The target is a CGGC domain protein from Bacillota.

Target sequence: MIKIGTLTCLHSNNVCARVGCLKAFQNRSDFFDGYSPDTLLGAMMTCNGCKSVNPKEPDVDEEILEKIDRLVSEEIKVVHVGACRLDREKKECPRIAKICEMIESRGIQVVRGTHRES

Starting nanobody, numbered sequentially rather than by an antibody scheme: QVQLVETGGGLVQPGGSLRLSCTASGFTFNKSVMYWVRQAPGKGLEWLSGISYKGSYASYARSVKGRFTISRDNAKNTLYLQMNSLQPDDTAVYFCVKLSDGYYSDVFFDYWGQGTQVTVSS

Computed backbone of the complex, before any changes:
């Protein structure tokens, strides 16, 4: 049995209820294809906001560090990152990219994908 | 085939220093996240430090922060752990680990070296 988590853009909460990500996981479809039925979704976290709202870089942001410590202590093995990491020009948010490096440095895999848009 | 070979272990007095090296082959080293783990006698595995594939970010367990420094030389396919101010409770086998880049079917099979013994003793 493994535990997985998600990382999403905080700003996307204004318009995204995470239905697509949750359905893809429940159905083991899209980027969740291949997970066993007993795989648990054990964590959901955000980037804690863009630079204008949260000027601290993630690697000195105690709140981000605490969240990542929680992923480790809960034995989260994989973190899936939603498409909300991308701006309208399909460029990845640098804050999320840095958080992904931090998560990976702890021995947790990062997968850039959840559901596919139809 | 992925191969990781650790060197640089040995016997050292308390307060001493050692530099561990891990030579990698069989994969694209500069696109792989690497980390160090140790196992003290009769104890479980302890994660120590990880480093991003470009070397731009490194993290440390609280037990070694300030004393140990992880680094990598992507041109030589080599990972390093500089260990300073060593104490008897740092005695362990030290392993170099490559983070797997697969997930659902491969997520449990990070690739490990054979380990190198570090003994800190008077």
């Amino acid at each position: 049995m493994i535990k997985i988590g998600t990382l999403t853009c905080l700003h996307s909460n204004n318009v995204c209820a995470r239905v697509g990500c949750l359905k893809a996981f429940q159905n083991r479809s899209d980027f969740f294809d291949g997970y066993s039925p007993d795989t648990l979704l054990g964590a959901m976290m955000t980037c804690n906001g863009c630079k204008s709202v949260n000027p601290k870089e993630p690697d000195v942001d105690e709140e981000i560090l605490e969240k990542i410590d929680r992923l480790v202590s809960e034995e989260i093995k994989v973190v899936h990152v939603g498409a909300c990491r991308l701006d309208r020009e399909k460029k990845e948010c640098p804050r999320i990219a840095k958080i992904c490096e931090m998560i990976e440095s702890r021995g947790i895999q990062v997968v850039r994908g959840t559901h596919r848009e139809s | 085939q992925v191969q990781l070979v650790e060197t640089g272990g040995g016997l050292v007095q308390p307060g001493g220093s050692l530099r561990l090296s891990c030579t990698a082959s069989g994969f694209t080293f500069n696109k792989s996240v690497m980390y160090w783990v140790r196992q003290a006698p009769g104890k479980g595995l302890e994660w120590l430090s990880g480093i991003s594939y470009k070397g731009s970010y490194a993290s440390y367990a609280r037990s070694v922060k300030g004393r140990f420094t992880i680094s990598r030389d992507n041109a030589k396919n080599t990972l390093y752990l500089q260990m300073n101010s060593l104490q008897p409770d740092d005695t362990a086998v030290y392993f170099c680990v490559k983070l797997s880049d697969g997930y659902y079917s491969d997520v449990f099979f990070d690739y490990w070296g054979q380990g190198t013994q570090v003994t800190v003793s008077s």

Every structure and binding outcome described here is a computer prediction, not a measurement.

## Round 1: Lys54

What does K54L do, given that the binder's Lys54, in CDR2, has no consistent contact with the target?

Prediction: The swap is expected to hurt and is dropped. The variant cannot be placed reliably on the target, and the contacts do not explain why.

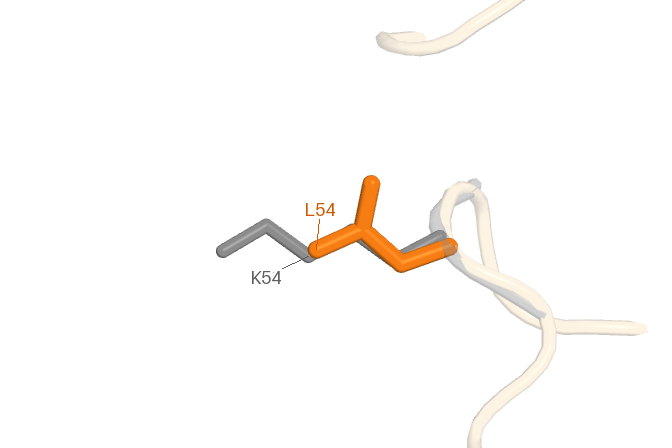
K54L, with the old side chain gray and the new one orange; target residues, blue in the close-ups, are too distant to appear here. Each close-up shows one of several predicted models, with close polar atoms joined by dashes; the text follows the consensus of the predictions, so the two can differ.

## Round 2: Tyr103 and Val107

In CDR3, Tyr103 hydrogen-bonds to the target's Phe31 backbone and rests against its Phe31, Tyr35, His80 and Val111, while Val107 touches target Val78. How do Y103W and V107S fare?

Prediction: Predicted binding is far weaker, so the starting design stays. No dependable binding arrangement emerges. Tryptophan may be too bulky for the tyrosine's site, though losing the nonpolar valine could also matter.

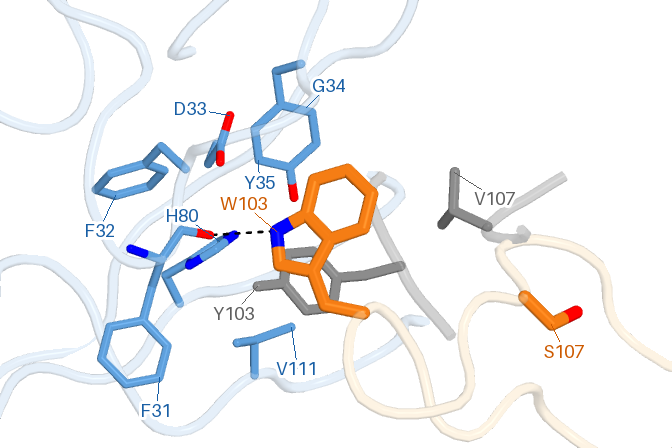
Y103W and V107S, with target residues including Phe31, Tyr35, His80 and Val111.

## Round 3: Leu99 and Tyr104

CDR3's Leu99 lies against target Glu104, Gly107, Ile108 and Gln109, and binder Tyr104 against target Asp33, Gly34 and Tyr35. What follows from L99R with Y104K?

Prediction: The pair is expected to help, and this becomes the best design so far. Arg99 hydrogen-bonds to the target's Gly107 backbone, despite the like charge of target Lys77 nearby, and Lys104 has no lasting partner. The binder shifts, bringing its Tyr53 against target Glu104. That repositioning may be the benefit, but neither swap can be credited alone.

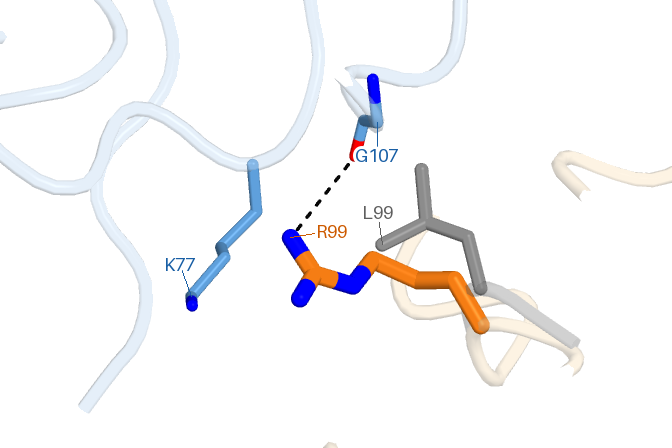
L99R with target Lys77 and Gly107, the old binder overlaid on the new pose.

## Round 4: Val33

CDR1's Val33 now touches target Gly107 and Gln109. Does V33S matter?

Prediction: The swap is predicted to be tolerated, without gain, and is not kept. Ser33 only grazes target Glu104. Binder Tyr53 loses contacts while binder Tyr35 and Trp47 gain some, which may balance out.

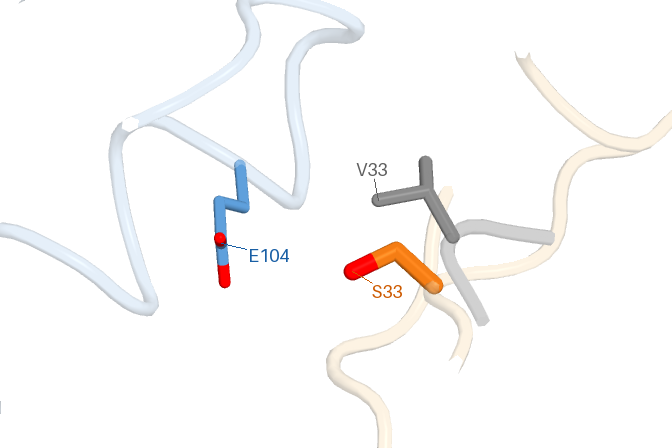
V33S with target Glu104, the old binder overlaid on the new pose.

## Round 5: Ile51 and Tyr53

In CDR2, Ile51 brushes target Glu104 and Ser105. Binder Tyr53 leans on that glutamate and hydrogen-bonds to it and to the target's Val110 backbone. What about I51S with Y53F?

Prediction: This is a poorer predicted binder and is set aside. Ser51 stays at the margin, and Phe53 keeps the Glu104 contacts but lacks the bond to Val110. The missing hydroxyl may contribute, as may losing isoleucine's support for the loop.

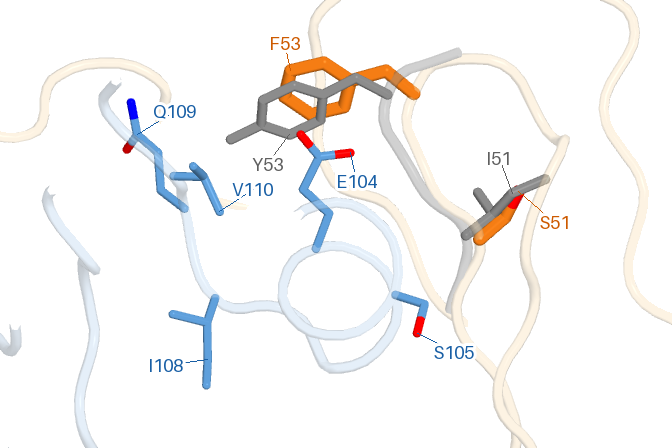
Y53F and I51S, with target residues including Glu104, Ser105 and Val110.

## Round 6: Ser52 and Phe108

CDR2's Ser52 sits against target Glu101, and CDR3's Phe108 against target Ile2 and Lys77. What happens with S52H and F108E?

Prediction: The pair is computed to be strongly unfavorable and is dropped. His52 touches Glu101 and hydrogen-bonds to target Glu104, but binder Tyr53 loses its hold on Glu104, and Glu108 finds no stable partner. Histidine may crowd its neighbor, and glutamate is probably a poor substitute for a ring beside Ile2.

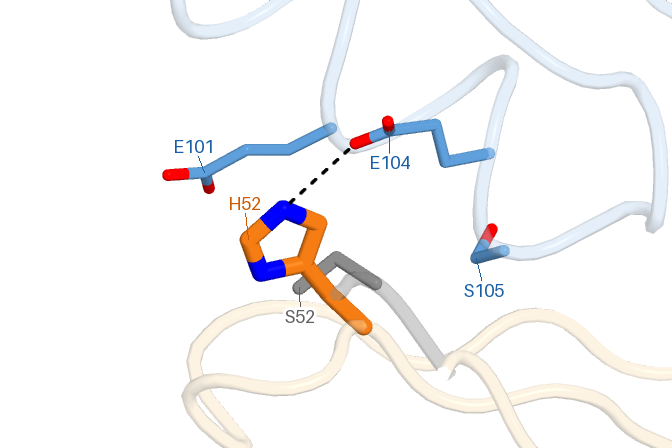
S52H with target Glu101, Glu104 and Ser105.

## Round 7: Tyr53 and Ser59

Within CDR2, Tyr53 engages target Glu104 and Val110, and Ser59 hydrogen-bonds to target Ser105. How does Y53H with S59Y compare?

Prediction: Predicted binding is about the same, and neither swap is kept. The binder shifts, leaving His53 without a regular contact and Tyr59 against target Ser105 and Arg106. The new ring's packing may offset the loss at position 53.

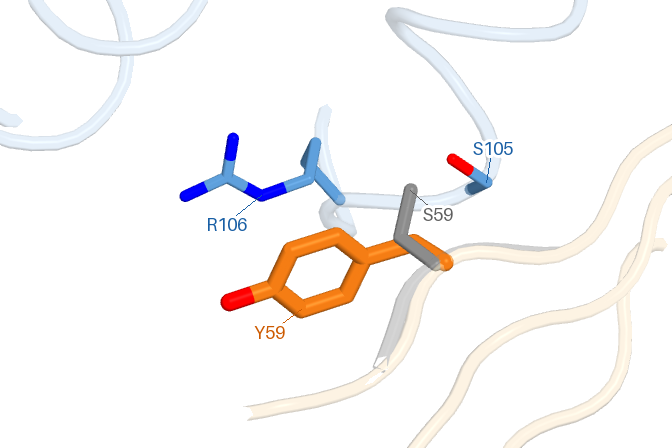
S59Y with target Ser105 and Arg106.

## Round 8: Ile51 and Ser52

CDR2's Ile51 lightly touches target Glu104 and Ser105, and its Ser52 meets target Glu101. What do I51A and S52R do?

Prediction: They are expected to hurt badly and are discarded. The complex is too uncertain to read contacts from. Arginine's charge would suit the glutamates, but its bulk may not fit, and alanine may loosen the loop.

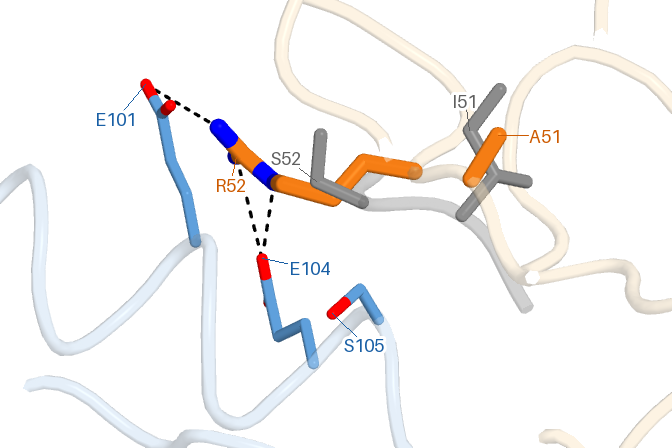
S52R and I51A with target Glu101, Glu104 and Ser105.

## Round 9: Tyr57 and Ser105

CDR2's Tyr57 spreads over target Asp59, Lys98, Glu101, Met102 and Ser105. The binder's own Ser105, in CDR3, has no persistent contact. What comes of Y57R with S105N?

Prediction: The result is a far poorer predicted binder and is not kept. It has no trustworthy placement. Losing the broad ring against the target's helix is the likelier cause, although the swaps are not tested separately.

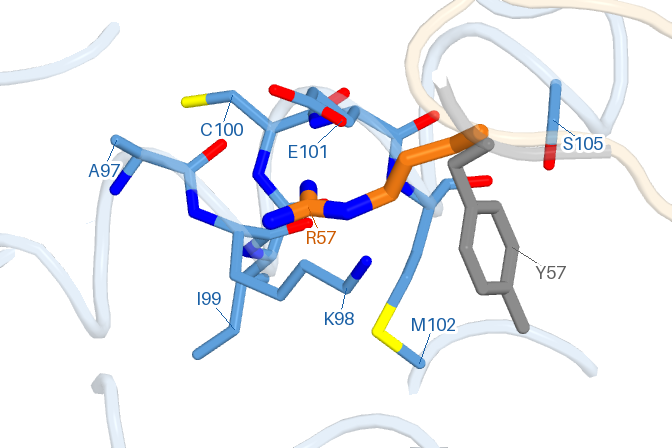
Y57R overlaid on the earlier design's pose, with target residues including Lys98, Glu101, Met102 and Ser105.

## Round 10: Gly50 and Gly102

CDR2's Gly50 just reaches target Ser105, and CDR3's Gly102 skims target Ile2, Tyr35 and Gln109. What if both gain side chains, through G50H and G102L?

Prediction: The pair is predicted to be very damaging and is dropped. No clear binding mode results. Either glycine could supply space or backbone flexibility that these replacements remove.

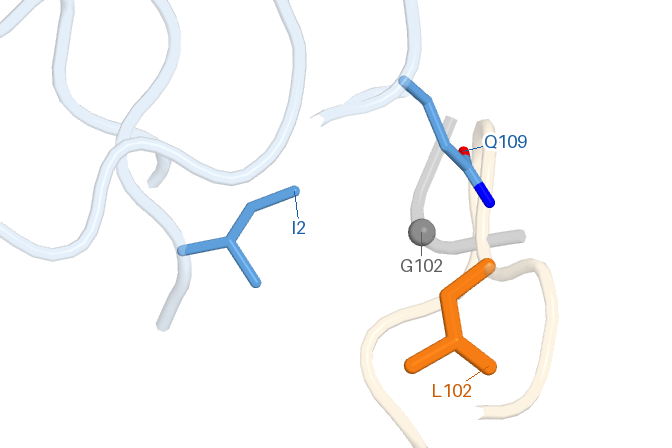
G102L with target Ile2 and Gln109.

## Round 11: Arg99 and Phe108

In CDR3, Arg99 bonds to the target's Gly107 backbone, and Phe108 rests on target Ile2 and Lys77. How do R99L and F108V fare?

Prediction: They are computed to be roughly neutral and are not carried forward. Leu99 again lies against target Glu104, Gly107, Ile108 and Gln109, while Val108 makes only glancing contact. Leucine's packing may compensate for the lost hydrogen bond and ring.

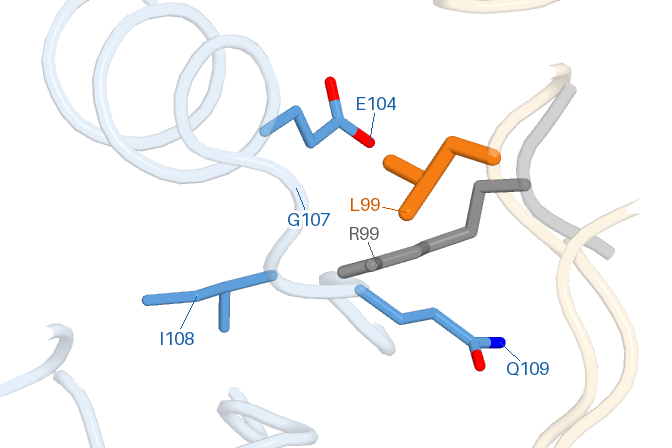
R99L with target Glu104, Gly107, Ile108 and Gln109, the old binder overlaid on the new pose.

## Round 12: Ser52

With CDR2's Ser52 against target Glu101, what does the extra methyl group of S52T do?

Prediction: Predicted binding is weaker, so serine stays. Thr52 touches target Glu101 and Ser105, but binder Tyr53 loses its hydrogen bonds to target Glu104 and Val110. Together with the histidine and arginine variants, this suggests little spare room at position 52.

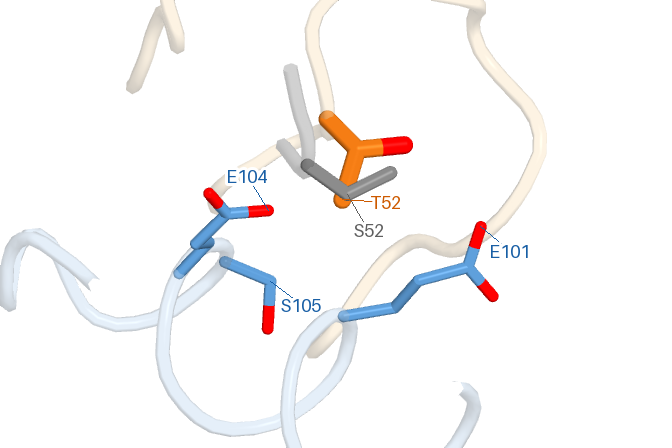
S52T with target Glu101, Glu104 and Ser105.

## Round 13: Arg99

CDR3's Arg99 sits near target Lys77 and bonds to the target's Gly107 backbone. What is the effect of R99T alone?

Prediction: The swap is computed to be highly unfavorable and is rejected. No reliable interface is modelled. Since designs with arginine or leucine hold up, short, beta-branched threonine probably lacks reach or shape rather than charge.

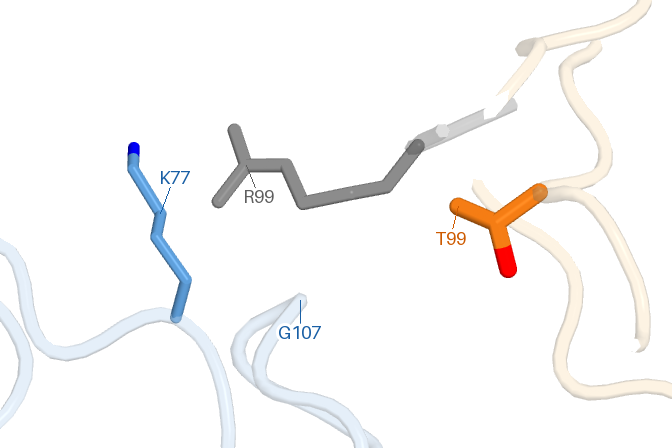
R99T with target Lys77 and Gly107.

## Round 14: Tyr53 and Tyr103

CDR2's Tyr53 contacts target Glu104 and Val110, and CDR3's Tyr103 sits among target Phe31, Tyr35, His80 and Val111. What about Y53D with Y103D?

Prediction: The pair is expected to hurt and is dropped. The binder shifts, Asp53 makes no sustained contact, and Asp103 only brushes target Gln109. Lost ring packing is a plausible cause, along with repulsion between Asp53 and target Glu104.

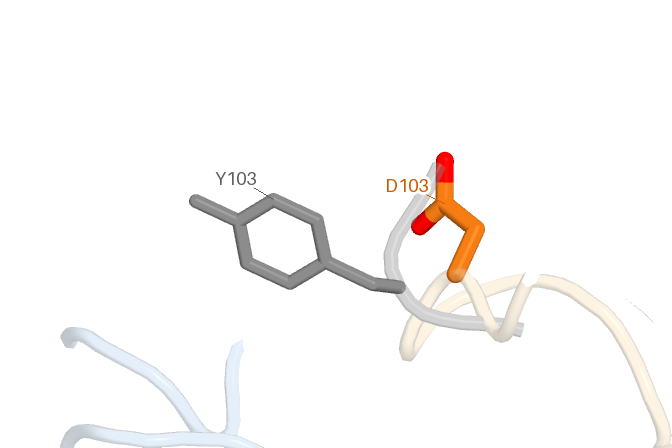
Y103D, the old binder overlaid on the new pose, with no target residue near enough to draw.

## Round 15: Gly102

CDR3's Gly102 has only faint contact with target Ile2, Tyr35 and Gln109. What does G102Y do?

Prediction: Predicted binding is stronger, making this the best design so far. Tyr102 lies against target Ile2 and Lys77, and its backbone hydrogen-bonds to Gln109, though binder Tyr103 stops packing against target Phe31. The ring probably covers nonpolar surface that glycine leaves open. Bulk can therefore fit here, which points suspicion in round 10 toward G50H without clearing leucine.

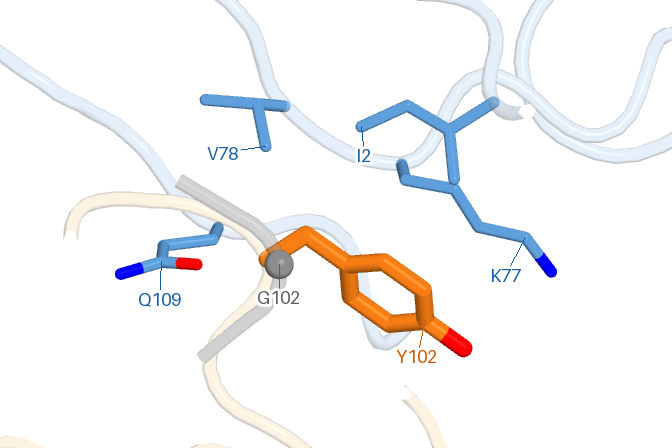
G102Y with target Ile2, Lys77, Val78 and Gln109.

## Round 16: Tyr53 and Ser100

CDR2's Tyr53 rests on target Glu104 and makes a backbone hydrogen bond to it, while CDR3's Ser100 grazes target Gln109. How do Y53K and S100G fare?

Prediction: The pair is predicted to be advantageous and joins the best design so far. Lys53 keeps those Glu104 contacts and adds a salt bridge, while Gly100 still only grazes Gln109. Charge pairing is the likely reason, but glycine's flexibility may contribute too.

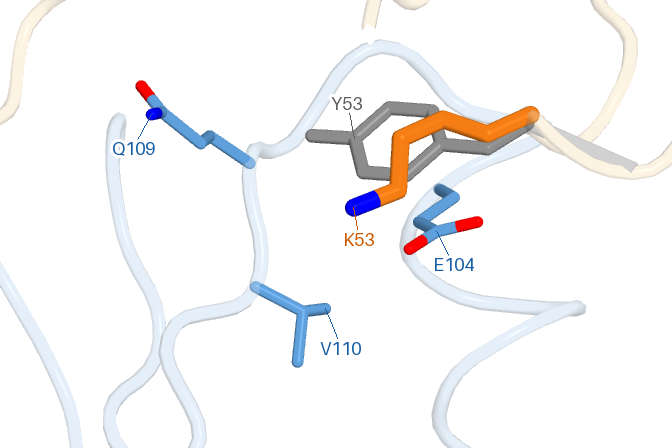
Y53K with target Glu104, Gln109 and Val110.

## Round 17: Gly50 and Gly100

CDR2's Gly50 scarcely meets target Ser105, and CDR3's Gly100 skims target Gln109. What follows from G50R with G100L?

Prediction: Predicted binding is much weaker, and both swaps are dropped. The binder's position becomes uncertain. As in round 10, a large residue at position 50 may crowd the target's helix, though leucine could also disturb CDR3.

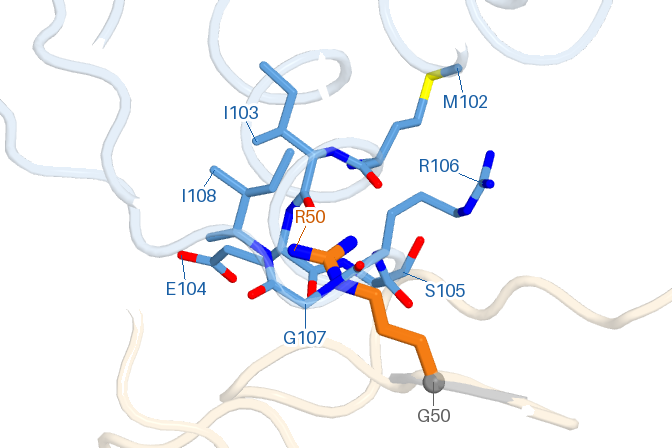
G50R overlaid on the earlier design's pose, with target Met102 through Ile108.

## What the predictions favor

The best design overall carries Y53K, L99R, S100G, G102Y and Y104K. It is a far better predicted binder than the start, with a moderately confident modelled interface.

Final sequence: QVQLVETGGGLVQPGGSLRLSCTASGFTFNKSVMYWVRQAPGKGLEWLSGISKKGSYASYARSVKGRFTISRDNAKNTLYLQMNSLQPDDTAVYFCVKRGDYYKSDVFFDYWGQGTQVTVSS

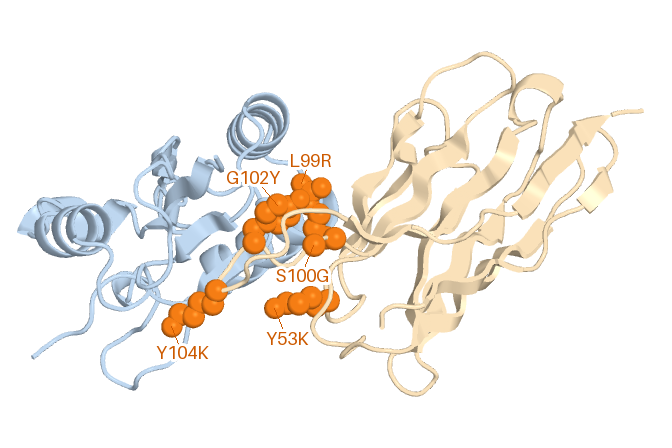
The final complex, with the target pale blue, the binder pale orange and side chains that differ from the start as orange spheres.

Against the target's helix, the predictions favor a CDR2 with a broad aromatic Tyr57, a small Ser52, and serines at 56 and 59 that hydrogen-bond to target Glu101 and Ser105. A positive Lys53 complements target Glu104, although its benefit is seen only alongside S100G. CDR1's Val33 adds packing but tolerates serine.

In CDR3, they favor a long side chain at 99 reaching target Gly107, Tyr102 over target Ile2 and Lys77, and Tyr103 among target Tyr35, His80 and Val111. Binder Asp101 adds a hydrogen bond to target Gln109.

Single swaps argue against threonine at binder positions 52 and 99 and leucine at 54. Paired swaps argue, less certainly, against bulk at 50, shrinking Ile51, acidic residues at 53, 103 or 108, and giving up Tyr57 or Tyr103.